Engineer: The target is phosphohistidine phosphatase SixA from Marinimicrobium.

Target sequence: MKTLFIMRHGQAQTKASSDAERPLTARGEADVERVANALSDELSDLDQLWVSPYRRARQTAAIVNQVLGRGAEPVETELLTPEADLEALCAQLQACEEDNLMLVSHMPLVGDLIHYLTGAEPGRYTMGTASVACLTLDVVAGGVGELRWLRHRED

Starting minibinder: QRERDIEEYRRIRKRYKRALEQLKKYEEKRRKNGDRRVERVFRSLARLVRRLRRLIREYEDRLRAQ

Structure prediction before any mutation:
Amino acid sequence: MKTLFIMRHGQAQTKASSDAERPLTARGEADVERVANALSDELSDLDQLWVSPYRRARQTAAIVNQVLGRGAEPVETELLTPEADLEALCAQLQACEEDNLMLVSHMPLVGDLIHYLTGAEPGRYTMGTASVACLTLDVVAGGVGELRWLRHRED
Amino acid sequence: QRERDIEEYRRIRKRYKRALEQLKKYEEKRRKNGDRRVERVFRSLARLVRRLRRLIREYEDRLRAQ
Repeated sequence: MKTLFIMRHGQAQTKASSDAERPLTARGEADVERVANALSDELSDLDQLWVSPYRRARQTAAIVNQVLGRGAEPVETELLTPEADLEALCAQLQACEEDNLMLVSHMPLVGDLIHYLTGAEPGRYTMGTASVACLTLDVVAGGVGELRWLRHRED
Repeated sequence: QRERDIEEYRRIRKRYKRALEQLKKYEEKRRKNGDRRVERVFRSLARLVRRLRRLIREYEDRLRAQ
């Protein structure tokens, strides 16, 4: 059984040389740090952290790693970009042998993944910036996952 | 306690129904394209179905005894 933590990146600046280069705001950094600290017990046994190569996601993952005291670098993957192929992501998750994974990614992908895995109606769960969802999965397949909790930056 | 057990029973049955639907889908995929990934998902779904069936039986027995 896998435990999957799905995090949307922190609040990002609106201006940058490109969308992929938009960095976190100071508030976004503070939100990520606060959420990561609040979840330190839940995240204490992470095997891997997978992250979108977009700057705001990389910065989010770095803050999470720092808060958790993790030495292992996040695994960058194109499978976590904003409009990455959901089926390809799920195939890679199923192929992974690690039991405790965190994904740092974007809307709409984080929402689509949660709804696909749980079978919930689209829009049932809202992922704000710095929100973290915890799922347990016996298998990475549609509708058979279980949402354990959803934590928002203001919770 | 009975109300809590009824709610959990319903949740487990819903998940069981979805797991069966997925198992059937992957049985068909396996028949058409039996690559290694499809086979692993099929086996994992089969294990989940067996576990959920056992849980359903346990809750049915518990509710019957109440």

Analyst: Every structure here is predicted, and every judgment of binding is computed from those structures rather than measured.

Engineer: Does Val41Ser, in the binder's second helix, give the target a stronger partner than the starting design?

Analyst: No, a far weaker one is predicted. Val41 rests against the target's Gln94 and Val139, and with serine the complex has no reliable placement. A small polar side chain probably cannot replace valine's hydrophobic contact.

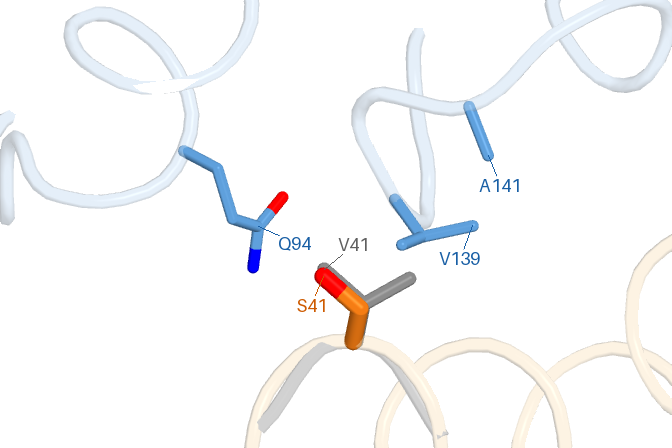
Val41Ser overlaid on the earlier pose, with the old side chain gray, the new one orange, and target Gln94, Val139 and Ala141 blue. Only one of the repeated predictions is pictured each time, with dashes for its possible hydrogen bonds; only those that persist from model to model count as bonds in the text.

Engineer: Do Val41Tyr and Leu48Lys, both in the second helix, weaken or strengthen the grip?

Analyst: They greatly weaken the predicted grip. Val41's contacts and Leu48's fit against target Asp138 and Val144 give way to an uncertain pose. Tyrosine may be too bulky, or lysine too polar, but this candidate cannot separate the two.

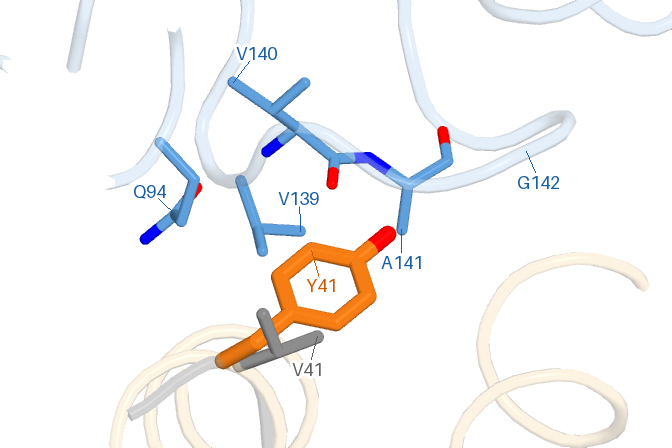
Val41Tyr overlaid on the earlier pose, near target Gln94, Val139 and Ala141.

Engineer: Is binding lower or higher after Arg11Tyr and Arg15Leu in the first helix?

Analyst: Much lower, as modelled. Both arginines form salt bridges with target Glu146, and Arg15 also reaches Asp138 and the Val144 backbone. The candidate finds no dependable pose. Removing positive charge opposite these acids is a plausible cause, though neither mutation can be blamed individually.

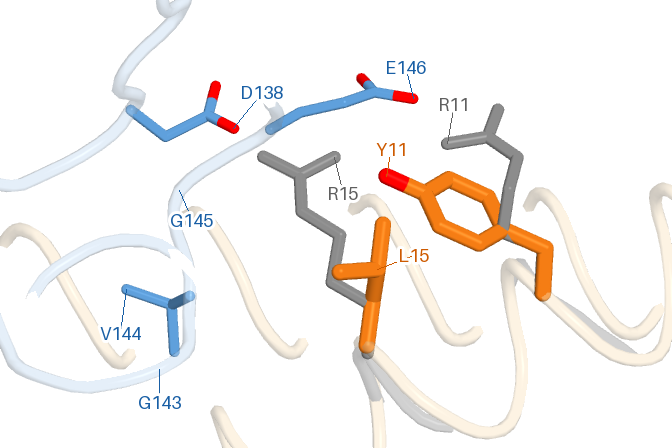
Arg11Tyr and Arg15Leu overlaid on the earlier pose, near target Asp138, Val144 and Glu146.

Engineer: Is the Leu45Ser version, changed in the second helix, a better binder than the baseline?

Analyst: No, it is predicted to be far poorer. Leu45 lies against target Val139, and with serine the docking becomes unclear. That hydrophobic loop residue probably needs a nonpolar neighbor.

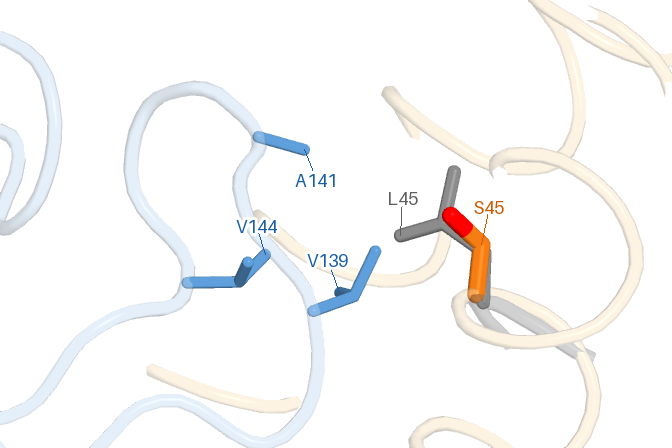
Leu45Ser overlaid on the earlier pose, near target Val139, Ala141 and Val144.

Engineer: Tell me whether Leu48Glu affects how the binder binds.

Analyst: It seems to: predicted binding weakens sharply. Leucine's contact with target Asp138 and Val144 is gone, and no trustworthy pose replaces it. Glutamate would put a negative charge beside an acid and a hydrophobic residue, which likely suits neither.

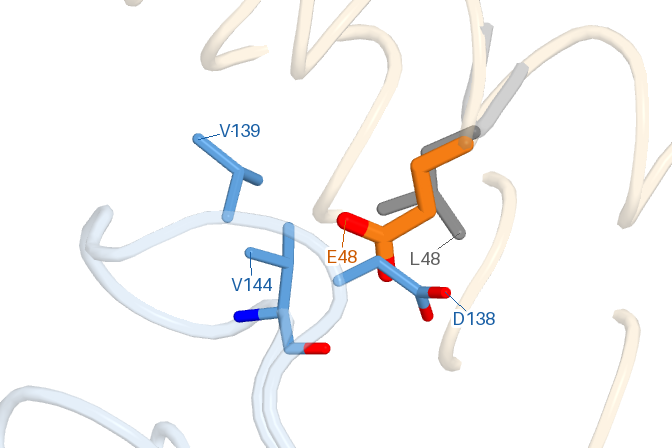
Leu48Glu overlaid on the earlier pose, near target Asp138, Val139 and Val144.

Engineer: Does Leu45Lys make this a better binder?

Analyst: No, a much worse one in the prediction, with no settled binding mode. Lysine has a long carbon chain, but its charged tip probably makes it a poor substitute for leucine against target Val139.

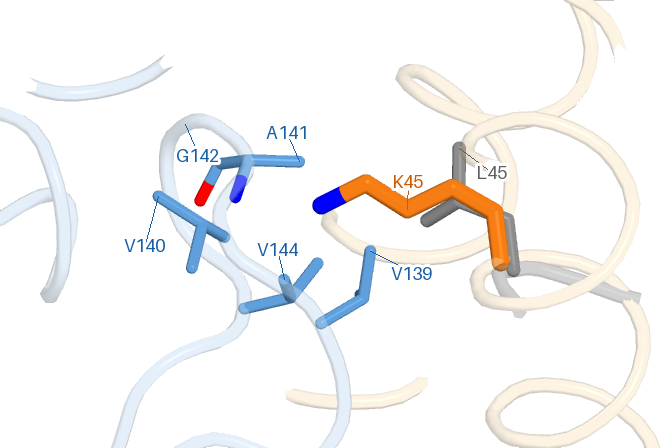
Leu45Lys overlaid on the earlier pose, near target Val139, Ala141 and Val144.

Engineer: Does Arg18Asn, in the first helix, give the target a stronger partner?

Analyst: Yes, a stronger one is predicted, and it becomes the baseline. Arg18 hydrogen-bonds to the target's Thr118 backbone and touches Gly119 and Gly143. Asn18 keeps the Gly143 contact and bonds to that backbone instead, while the binder's Lys14 gains a hydrogen bond to the Gly119 backbone. Glycine leaves the main chain accessible, which may suit a short amide.

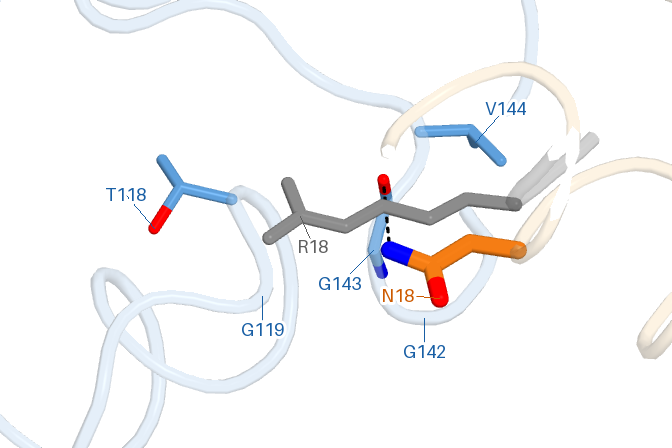
Arg18Asn near target Thr118, Gly119 and Gly143.

Engineer: Does Leu48Ala weaken or strengthen the grip of this new baseline?

Analyst: It weakens the modelled grip greatly and leaves the pose in doubt. Alanine is nonpolar but probably too short to reach target Asp138 and Val144 as leucine does, so size appears to matter too.

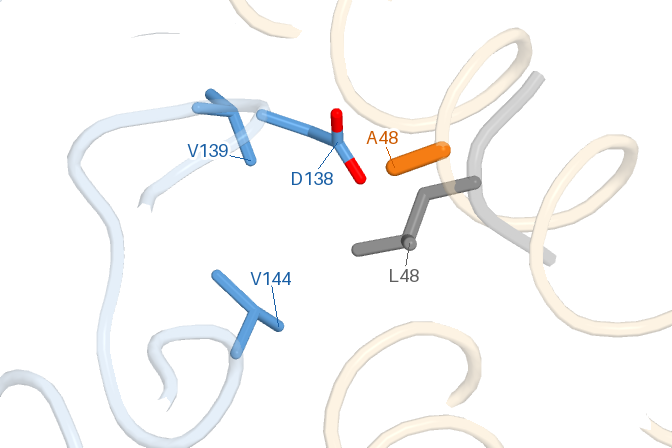
Leu48Ala near target Asp138, Val139 and Val144.

Engineer: With Asn18 in place, is binding lower or higher after Leu48Glu?

Analyst: Far lower again in the prediction, with no convincing placement. The gain in the first helix apparently cannot offset trading leucine for an acid beside target Asp138 and Val144.

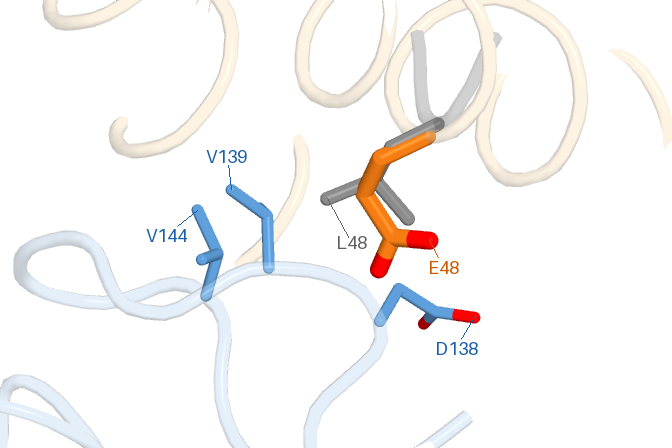
Leu48Glu overlaid on the Asn18 design's pose, near target Asp138, Val139 and Val144.

Engineer: Is the Arg51Lys version, changed in the second helix, a better binder?

Analyst: Yes, it is predicted to be far better and is carried forward. Either residue forms a salt bridge with target Asp138. Elsewhere, the binder's Tyr26 gains a hydrogen bond to target Gln94, and its Arg40 gains one to the Gln94 backbone. The shorter lysine may let the helices settle differently, but the local contact alone does not explain the gain.

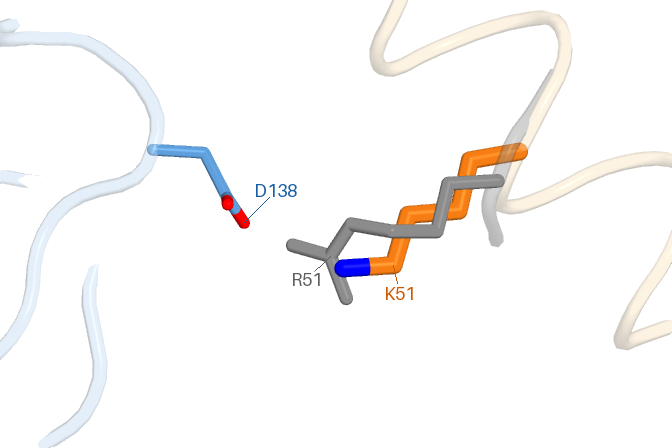
Arg51Lys beside target Asp138.

Engineer: Tell me whether Arg40Lys, also in the second helix, affects binding.

Analyst: It seems to: predicted binding weakens. Arg40 pairs with target Glu97 and hydrogen-bonds to the backbone of Gln94 and Ala95. Lysine keeps only the salt bridge, and Tyr26 loses its bond to Gln94. Arginine's broad guanidinium group can serve several acceptors at once, so charge alone is probably insufficient.

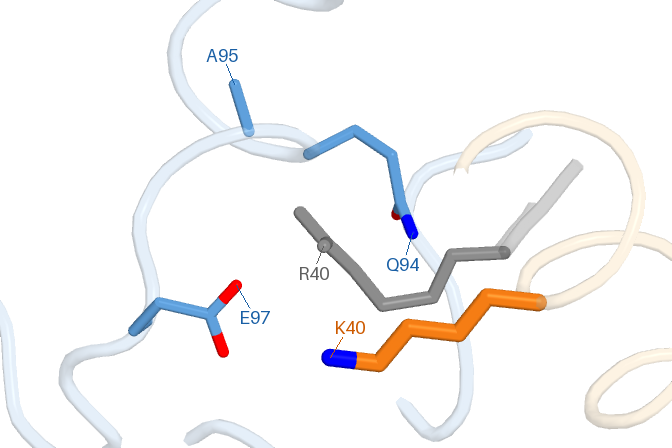
Arg40Lys near target Gln94, Ala95 and Glu97.

Engineer: Does Arg40Phe make this a better binder?

Analyst: No, a far worse one is expected, and its position on the target is unresolved. A phenyl ring offers neither a charge for Glu97 nor donors for the Gln94 and Ala95 backbone, which may be why it fares worse than lysine.

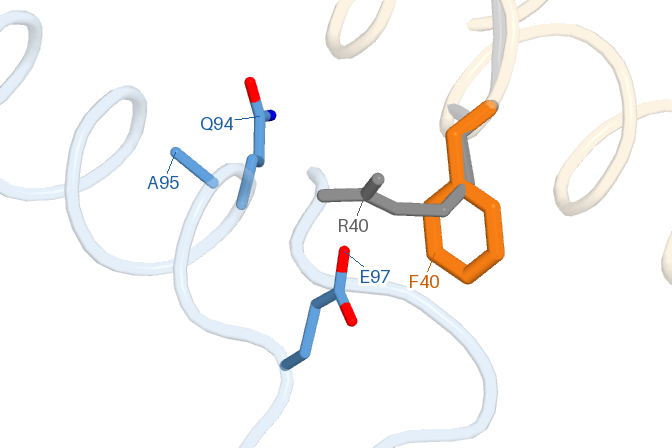
Arg40Phe overlaid on the earlier pose, near target Gln94, Ala95 and Glu97.

Engineer: Does Lys51Gly give the target a stronger partner?

Analyst: No, a much weaker one by prediction. The salt bridge to target Asp138 disappears, and glycine makes no lasting contact. Tyr26 and Arg40 also lose their bonds to Gln94, and Arg40 its bridge to Glu97. Losing the charge, perhaps along with some helix stability, seems to unsettle the wider interface.

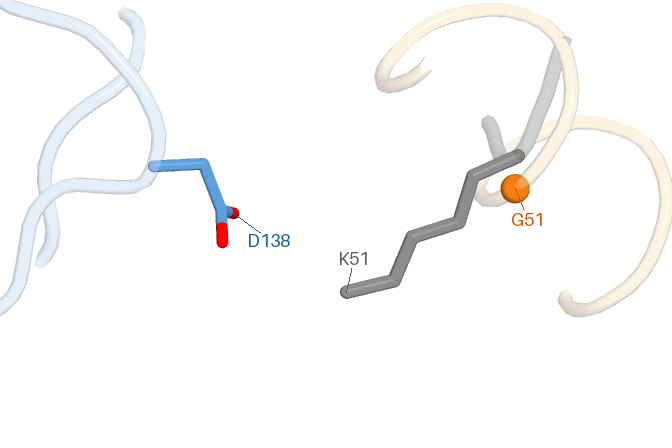
Lys51Gly beside target Asp138.

Engineer: Does Gln22Glu, in the first helix, weaken or strengthen the grip?

Analyst: Neither: the predicted grip is essentially unchanged, and Gln22 stays. Both side chains lie against target Ala141 and Gly142. Glutamate adds hydrogen bonds to Tyr116 and the Gly142 backbone, and the binder's Leu45 gains contact with Ala141. The cost of stripping water from a charged group may cancel those additions.

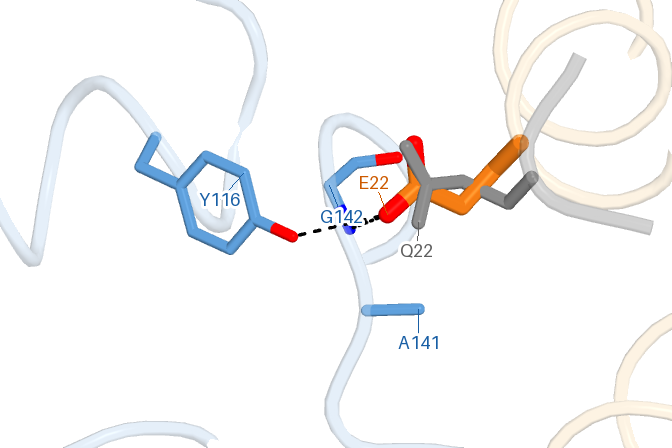
Gln22Glu near target Tyr116, Ala141 and Gly142.

Engineer: Is binding lower or higher after Leu45Asn?

Analyst: Much lower, as computed, and no clear pose emerges. Asparagine is near leucine in size but polar. Together with serine and lysine, it suggests that the contact with target Val139 depends on hydrophobic character.

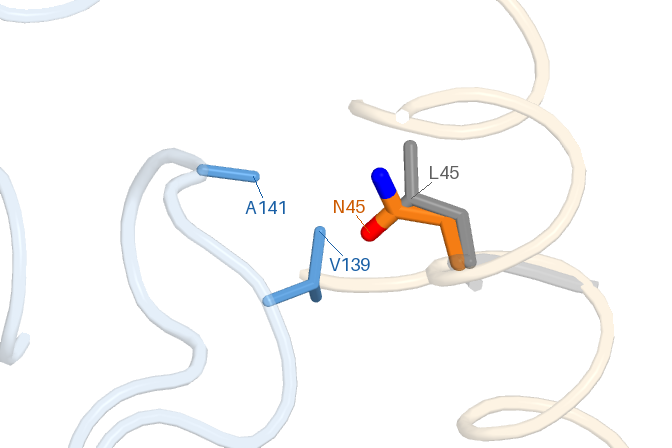
Leu45Asn overlaid on the earlier pose, near target Val139 and Ala141.

Engineer: Is the Leu48Ile version a better binder than the baseline?

Analyst: No, it is predicted to be far poorer. Isoleucine still touches target Asp138 but meets Val139 in place of Val144. The binder's Val41 gains contact with Val139, while Arg15 loses its bridge to Asp138, and Tyr26 and Arg40 lose their bonds to Gln94. Branching closer to the backbone may shift the fit, so leucine's shape appears important.

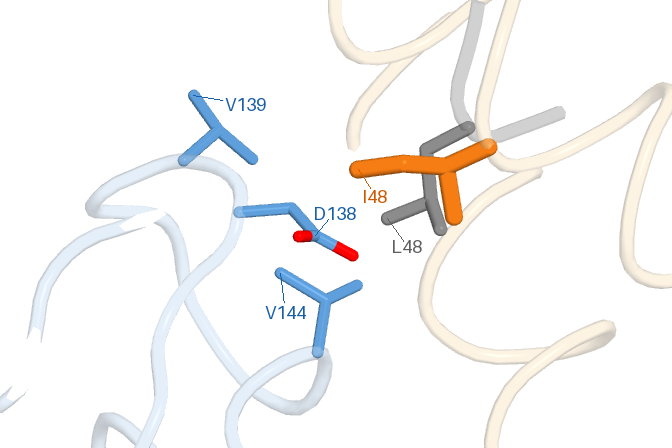
Leu48Ile near target Asp138, Val139 and Val144.

Engineer: Tell me whether Glu27Arg in the first helix, together with Ser44Gln in the second, affects binding.

Analyst: It seems to: predicted binding improves, and both are kept. Position 27 has no persistent target contact before or after, and position 44 touches target Val139 either way. Glutamine might cover more of that valine, and the added positive charge might suit the acidic target, but the contacts do not explain the gain or single out either mutation.

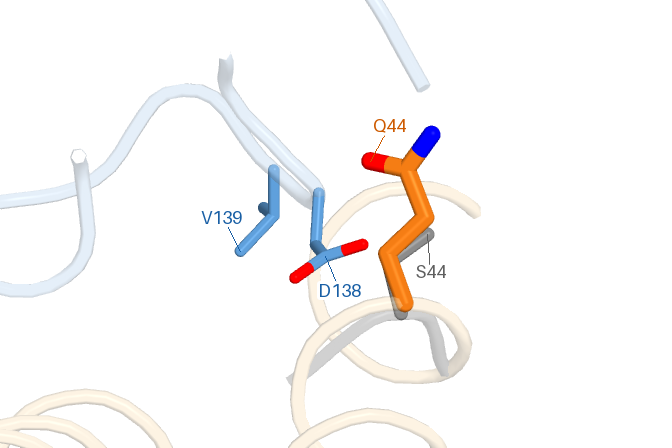
Ser44Gln near target Asp138 and Val139.

Engineer: Which design is best overall?

Analyst: The one carrying Arg18Asn, Glu27Arg, Ser44Gln and Arg51Lys. It is predicted to bind far better than the start, with a confidently modelled interface.

Final sequence: QRERDIEEYRRIRKRYKNALEQLKKYREKRRKNGDRRVERVFRQLARLVRKLRRLIREYEDRLRAQ

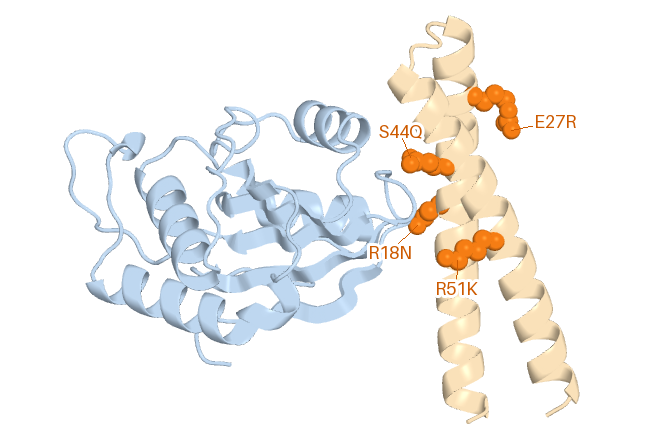
The final complex, with the target pale blue, the binder pale orange, and side chains that differ from the start as orange spheres.

Engineer: What does this target want from a binder?

Analyst: The predictions favor a closely fitted hydrophobic patch on the second helix: Val41 against target Gln94, Leu45 against Val139, and Leu48 against Asp138 and Val144. Gln44 also lies against Val139.

Around that patch they favor particular positive side chains: lysine at 51 for target Asp138, and arginine at 40 for Glu97 and the Gln94 and Ala95 backbone. Arg15 pairs with Glu146 in the final model, though it is never changed alone. A short amide at 18 suits the Gly143 backbone, Tyr26 and Arg37 hydrogen-bond to Gln94, and position 22 accepts glutamine or glutamate.

The predictions argue against polar replacements at 41, 45 or 48, a smaller or differently branched residue at 48, and removing the charge at 40, at 51, or at 11 and 15 together. Even conservative swaps need checking, since lysine is favored over arginine at 51 and the reverse holds at 40.